# An antibody Fv against an RST domain-containing protein

The target is an RST domain-containing protein from Pentapetalae: MPFPTLFSAISREVPPCDMKQVHMHYEQFRAKRLSRGDFVKKLRQIVGDTLLRSTLTELQCKVLFSYQISFLV

Our starting Fv, with heavy chain (HC) and light chain (LC) each numbered sequentially: VH: EVQLQQSGTVLARPGASVKMSCEASGYDDDDVEIHWVKQRPGQGLEWIGAIDLENDETSYIQKFKGKAKLTAVTSTTSVYMELSSLTNEDSAVYYCTLVYIGTVTDYWGQGTLVTVSA VL: EIVLTQSPVTLSVTPGDSVSLSCRASRDVSFLLHWFQQTSHESPRLLIKYADVLESGIPSRFSGSGSGTDFTLSINSVETEDFGMYFCQQTQSSLHTFGGGTKLEIK

Predicted structure:
């Protein structure tokens, strides 16, 4: 699952100042100034595991539902 | 480092089509798009559309649907924009930009000048 | 499609003046509003990202504020190299529309 999709999904639940920091760290990761592991650590610190886990579960359910609909049509 | 090289100036007649290129290098292949921007002389920036370099999916602002067509060559780093049914309103500089999805980036090509005249 | 409306269209000032440029979005864009400058016939450059984050290498006399639909670019003590065009852009939508621009010109 792409990180930008995750950011979009959590953005309503996360204070704007925290979401700005998420985007800034992601830019550092894309510029290769931050490893993927270190970016994930920062993401967990800012957003929290509870919201991340629930959002990932929700997104996985949406993907499966969309696949089922596409397959039936 | 990211570099965008655009094709040269085009002189075209009304009703014709033009195809211009944007060659990108030095970028990370994941979640990257090429976006196109129009600027008429002395005027503002108009976002035209984008093409996803991973899957060739395209998006366009409504104004440019049917006017602009974006394509990519999978085996190279080249993206093309074709403008059809040219009019004087299409005379402009056209920029390509490289955008990592989820970021705001400042990678611009040098622009391609298109001049449409009778 | 999200429409960005910039005002004023033209702003005439003397070097040393402080100015504010407005960008209003037709829908909520949160903090995903960015400012570009174009002072030559070359491509624009990024000044401010995420409403209020100054891009590296940009002078501190530039600042941004706002969220949602109303955004402001401020220039404290305009310098001669600042005259030119300013554009806002939103990235809330995958269609990254620009505002119509504000021309900052010498009085």
């Amino acid at each position: 699952m792409p990180f930008p999709t995750l950011f979009s999904a959590i953005s309503r639940e996360v204070p704007p100042c925290d979401m700005k920091q998420v985007h800034m760290h992601y830019e550092q990761f894309r510029a290769k100034r931050l490893s993927r592991g270190d970016f994930v650590k920062k993401l967990r610190q800012i957003v929290g595991d509870t919201l991340l886990r629930s959002t990932l579960t929700e997104l996985q359910c949406k993907v499966l539902f969309s696949y089922q609909i596409s397959f039936l049509v | 480092e990211v570099q965008l090289q655009q094709s040269g100036t085009v002189l075209a007649r009304p009703g014709a089509s033009v195809k211009m290129s944007c060659e990108a290098s030095g970028y990370d292949d994941d979640d990257v798009e090429i976006h196109w921007v129009k600027q008429r002389p002395g005027q503002g920036l108009e976002w035209i559309g984008a093409i996803d370099l991973e899957n060739d999916e395209t998006s366009y602002i409504q104004k440019f649907k049917g006017k602009a067509k974006l394509t990519a060559v999978t085996s190279t780093t080249s993206v093309y924009m074709e403008l059809s049914s040219l009019t004087n309103e299409d005379s402009a500089v056209y920029y390509c930009t490289l955008v990592y999805i989820g970021t705001v980036t400042d990678y611009w090509g040098q622009g391609t000048l298109v001049t449409v005249s009778a | 499609e999200i429409v960005l409306t910039q005002s004023p269209v033209t702003l005439s000032v003397t070097p040393g003046d402080s100015v504010s440029l407005s960008c209003r979005a037709s829908r909520d864009v949160s903090f995903l509003l960015h400012w570009f400058q174009q002072t030559s016939h070359e491509s624009p450059r990024l000044l401010i990202k995420y409403a209020d984050v100054l891009e590296s290498g940009i002078p501190s006399r530039f600042s941004g504020s706002g969220s949602g639909t109303d955004f402001t670019l401020s220039i404290n003590s305009v310098e001669t190299e600042d005259f030119g065009m300013y554009f806002c852009q939103q990235t809330q939508s995958s269609l990254h529309t620009f505002g119509g621009g504000t021309k900052l010109e010498i009085k």

Every structure and binding change we discuss is a computer prediction, not an experimental observation.

## CDR-H3 and its neighbours

We begin with HC I101→E and HC V104→K, a variant that ranks about level with the start. Glutamate lies against target P4 as isoleucine did, and HC D31 joins it there. Where valine only grazed target E27, lysine forms a hydrogen bond, but through the backbone, with no salt bridge. The starting design remains our parent sequence, the one we build on.

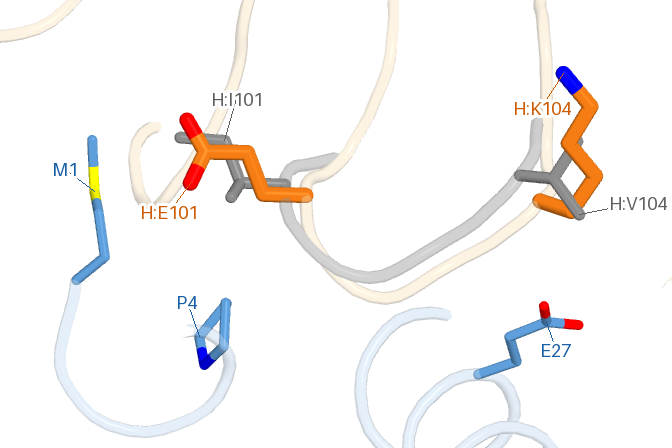
HC I101→E and V104→K with target M1, P4 and E27; old side chains are gray, new ones orange and target residues blue. Here and below, any dashes link polar atoms that lie close in one sampled model; the text counts only contacts that most of the models share.

Next come HC I101→D, HC G102→F and LC H96→F, and the variant ranks far lower. The antibody docks differently. HC G102 had a backbone hydrogen bond to target H23; the phenylalanine instead meets target F3, L6, V40 and L56. HC D101 moves to target P2, F3 and R36, and LC F96 also reaches R36. Even with these new hydrophobic contacts, the pose is less favored, so we keep the parent.

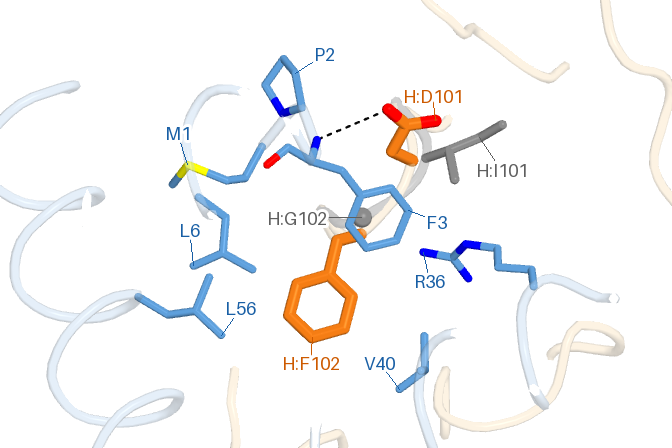
HC G102→F and I101→D, the old binder overlaid on the new pose, with target M1, P2, F3, L6, R36, V40 and L56.

Combining HC Y100→D, HC I101→F and LC Y50→N is expected to hurt badly. The model cannot place this variant reliably. In the parent, HC Y100 rests against target R30 and HC I101 against P4, while LC Y50 covers target H23, M24 and E27 and hydrogen-bonds to E27. Trading both rings for small polar groups plausibly removes too much contact surface.

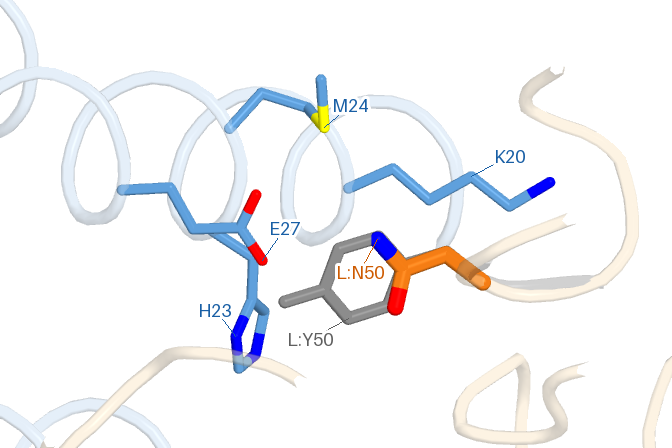
LC Y50→N, overlaid on the earlier pose, with target K20, H23, M24 and E27.

## The light chain and the target helices

With HC T105→I and LC F31→L, the antibody is predicted to bind better. Threonine had no lasting contact, and isoleucine just reaches target E27. Leucine keeps target P16 and K20 but gives up the ring's contacts with M19 and H23, while HC D31 settles against target P4. These modest shifts don't tell us which mutation helps. Both enter the parent sequence.

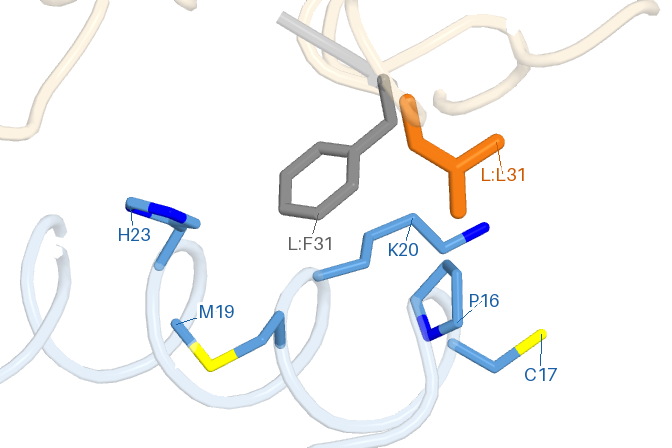
LC F31→L with target P16, C17, M19, K20 and H23.

Now take HC I105→H, LC L32→M and LC Y50→R. The ranking falls sharply, and no dependable pose emerges. In the parent, HC I105 brushes target E27, LC L32 touches H23, and LC Y50 spans K20, H23, M24 and E27. Arginine could in principle pair with E27, but it may be a poor substitute for a flat ring, especially beside the positive K20.

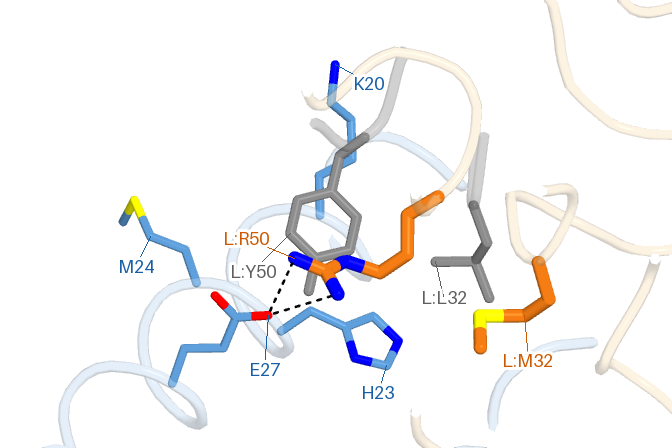
LC Y50→R and L32→M with target K20, H23, M24 and E27.

HC D28→E, HC V104→W and LC Y50→I together are predicted to bind much worse, again without a settled pose. The parent has a salt bridge from HC D28 to target K32 and a backbone hydrogen bond from HC V104 to target E27. Tryptophan may crowd that bond, and isoleucine cannot supply the tyrosine's hydroxyl. Both affect the approach to E27, though we cannot separate them.

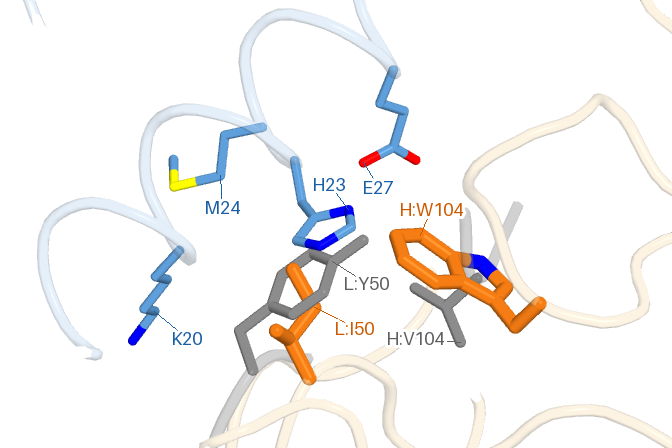
LC Y50→I and HC V104→W with target K20, H23, M24 and E27.

## The contacts around target E27 and R30

Our next variant carries HC I101→L, HC V104→P and LC D52→E, and it ranks far below the parent. Its placement is uncertain. Leucine and glutamate are conservative changes at the contacts with target P4 and K20. Proline is more suspect: it has no backbone NH to donate, so it probably breaks the hydrogen bond to target E27.

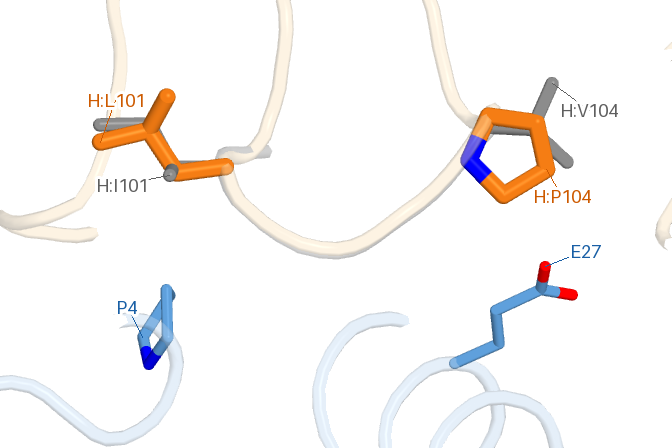
HC I101→L and V104→P with target P4 and E27.

What about HC D30→G, HC V104→Y and LC S30→Y? They are expected to hurt a great deal, and the model finds no convincing complex. Glycine might loosen the loop where HC D30 makes a backbone hydrogen bond to target R30. The tyrosines add bulk next to target E27 and P16, which LC S30 only skimmed, and there may be no room for it.

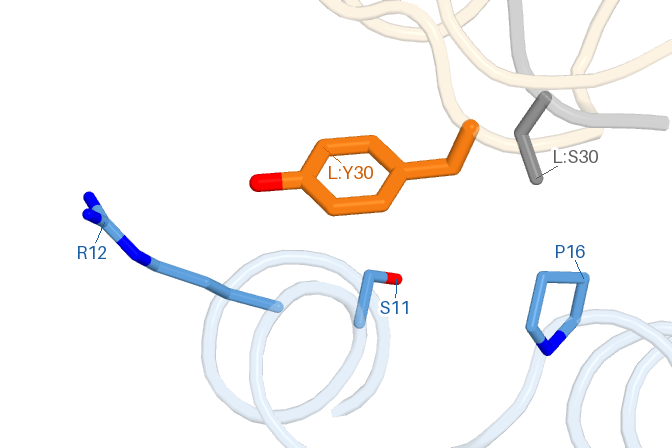
LC S30→Y with target S11, R12 and P16.

The set HC D31→A, HC V104→T and HC D106→H ranks higher. Threonine is about the size of valine and keeps the backbone hydrogen bond to target E27, while its hydroxyl adds another. Alanine trades aspartate's contact with target P4 for light touches on P4, Y26 and R30, and HC I105 now leans on R30. HC position 106 has no stable contact before or after. The added bond is an appealing explanation, but it isn't isolated. All three mutations carry forward.

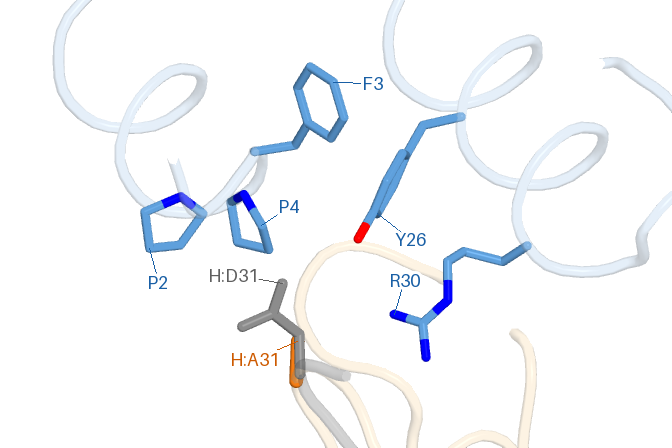
HC D31→A with target P2, F3, P4, Y26 and R30.

## CDR-L2, CDR-L1 and CDR-H1

For HC Y100→L, LC Y50→E and LC V53→I, predicted binding is far worse, and no pose is trustworthy. HC position 100 loses the ring that lay against target R30, and LC position 53 grows beside target M24. Glutamate puts a negative charge where LC Y50 hydrogen-bonded to target E27, which would likely repel.

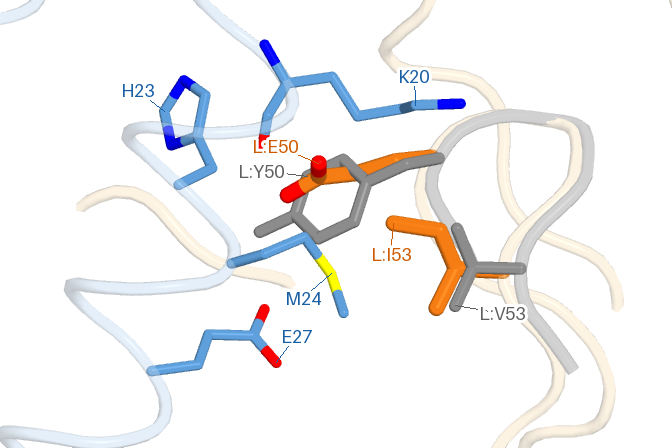
LC Y50→E and V53→I, overlaid on the earlier pose, with target K20, H23, M24 and E27.

Then we have HC D30→E, HC T104→R and LC L31→W, which rank much lower. Here too the docking is unresolved. Arginine removes the threonine hydroxyl, and its charge evidently doesn't rescue the variant despite the nearby target E27. Tryptophan may be too large where leucine met target P16, C17 and K20, and glutamate might disturb the backbone bond to target R30.

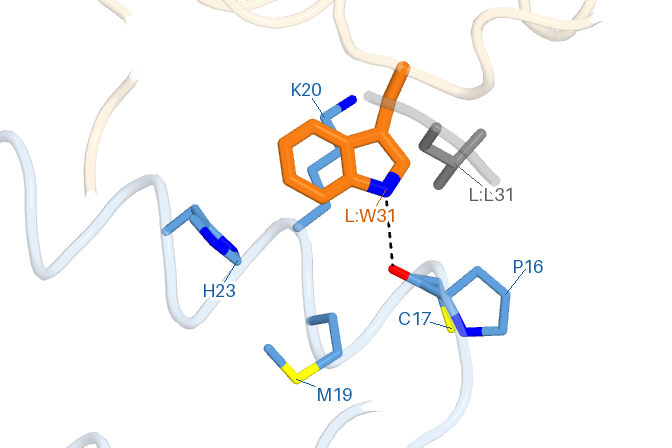
LC L31→W with target P16, C17, M19, K20 and H23.

Bringing in HC D30→N, HC E54→G and LC L31→F is expected to help. The restored phenylalanine covers target P16, M19, K20 and H23 again, suggesting that the earlier gain did not depend on leucine. HC N30 gives up the backbone bond to target R30, and HC position 54 still has no steady contact.

The surroundings rearrange too. HC D29 takes over a salt bridge to target R30 from HC D28. HC I101 leaves target P4 and hydrogen-bonds to R30 through the backbone, HC I105 gains target A31, and HC G102 loses its bond to target H23. We cannot divide the credit, and the whole variant becomes the parent sequence.

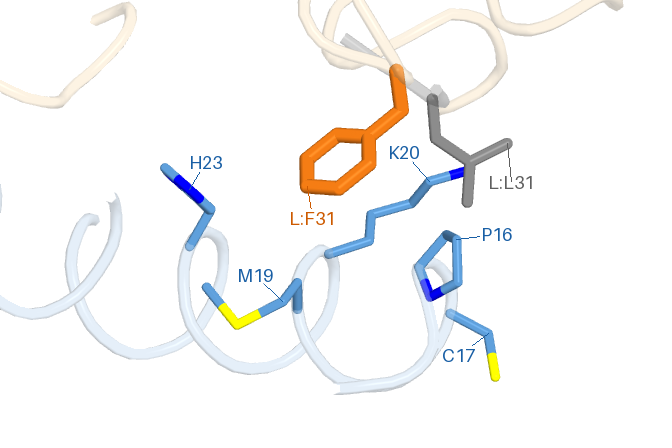
LC L31→F with target P16, C17, M19, K20 and H23.

## HC residues 99 to 105 and their surroundings

HC A31→D, HC T104→V and HC I105→T each restore a starting residue, and together they rank far lower. Aspartate loses alanine's backbone bond to target R30. Valine keeps only the backbone bond to E27, and threonine abandons isoleucine's contacts with target E27, R30 and A31. HC I101 returns from R30 to P4, and LC K49 loses its salt bridge to E27. The replaced residues seem to support the wider network as a group.

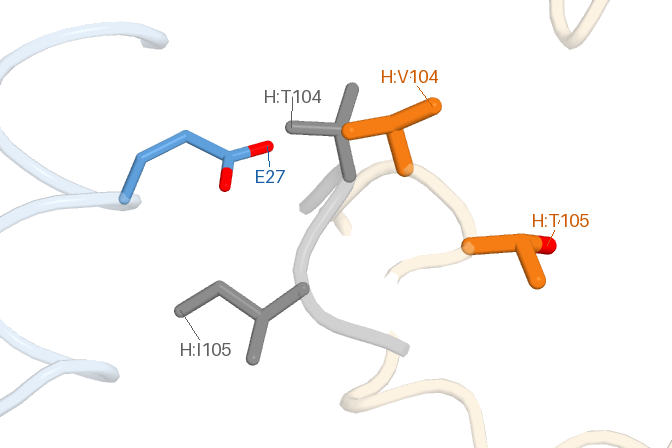
HC I105→T and T104→V, the old binder overlaid on the new pose, with target E27.

A variant with HC D28→E, HC I101→Y and HC T104→N is predicted to bind far worse. Glutamate, like aspartate, only grazes target K32. Tyrosine lies against target P2 and P4, and the backbone bond to R30 disappears. Asparagine, although polar, loses threonine's hydrogen bonds to E27, and HC I105 slips off target R30 and A31. Polarity alone appears insufficient at HC position 104.

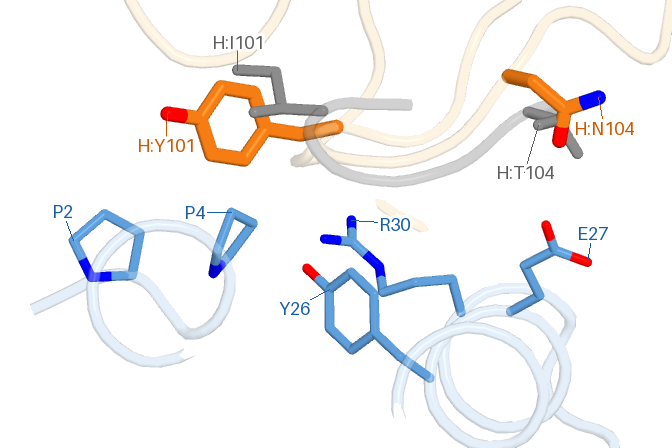
HC I101→Y and T104→N with target P2, P4, Y26, E27 and R30.

Making HC V99→R, HC T103→V and HC T104→V is expected to hurt substantially. Neither residue at 99 holds a target contact, and V103 keeps threonine's contacts with target Y26, E27 and R30. V104, however, hardly reaches E27. HC I105 loses E27 and R30, and HC A31 loses its bond to R30. The missing hydroxyl at 104 is a likely contributor, though arginine could act indirectly.

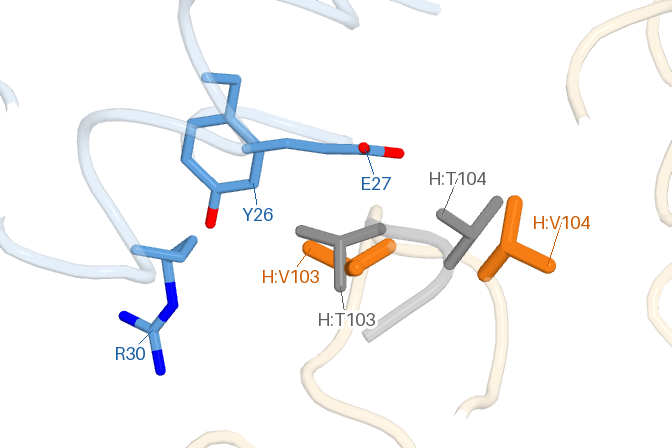
HC T103→V and T104→V with target Y26, E27 and R30.

Consider HC T104→S with LC K49→R: the pair ranks far below the parent. Serine preserves the hydrogen bonds to target E27, and arginine preserves both the E27 salt bridge and the contact with target M24. The visible loss is HC I105 leaving target R30 and A31. Perhaps threonine's methyl group steadies the loop, or arginine displaces it; the contacts don't fully explain so large a drop.

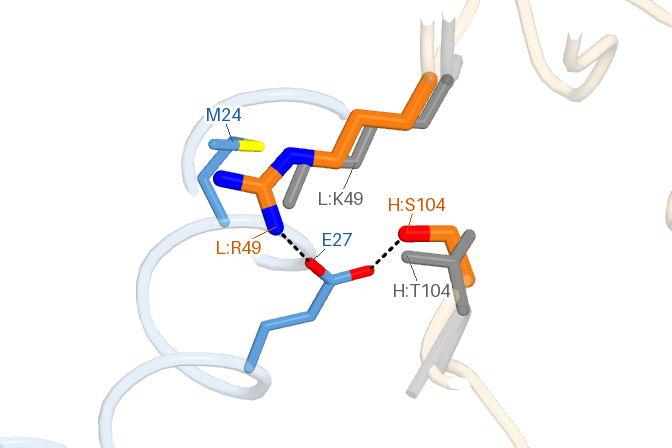
LC K49→R and HC T104→S with target M24 and E27.

## What this target wants

The best design carries HC D30→N, D31→A, E54→G, V104→T, T105→I and D106→H, with the LC back at its starting sequence. It ranks far above the start, with a confidently modelled interface.

Its sequence: VH: EVQLQQSGTVLARPGASVKMSCEASGYDDNAVEIHWVKQRPGQGLEWIGAIDLGNDETSYIQKFKGKAKLTAVTSTTSVYMELSSLTNEDSAVYYCTLVYIGTTIHYWGQGTLVTVSA VL: EIVLTQSPVTLSVTPGDSVSLSCRASRDVSFLLHWFQQTSHESPRLLIKYADVLESGIPSRFSGSGSGTDFTLSINSVETEDFGMYFCQQTQSSLHTFGGGTKLEIK

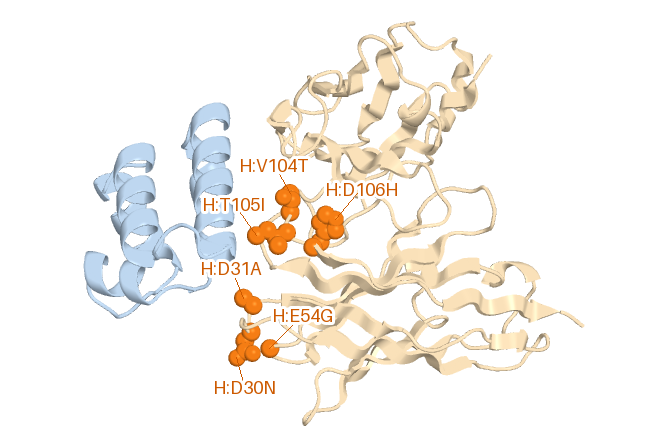
The final complex, target pale blue and binder pale orange, with side chains that differ from the start as orange spheres.

The predictions favor surrounding target E27 with complementary partners: threonine at HC 104, tyrosine at LC 50 and lysine at LC 49. At target R30, they favor an acid at HC 29, backbone hydrogen bonds from HC A31 and I101, a ring at HC 100, and close contact from HC T103 and the hydrophobic I105. Along target P16 to M24, the preferred design uses phenylalanine at LC 31, where leucine is also tolerated, aspartate at LC 52 for K20, and valine at LC 53 for M24.

Although no mutation was tested alone, the predictions argue against replacing LC Y50 or HC Y100, putting proline or an aromatic ring at HC 104, and trading this helical face for the hydrophobic patch around target F3. Even conservative swaps deserve caution when they draw HC I105 away from target R30 and A31.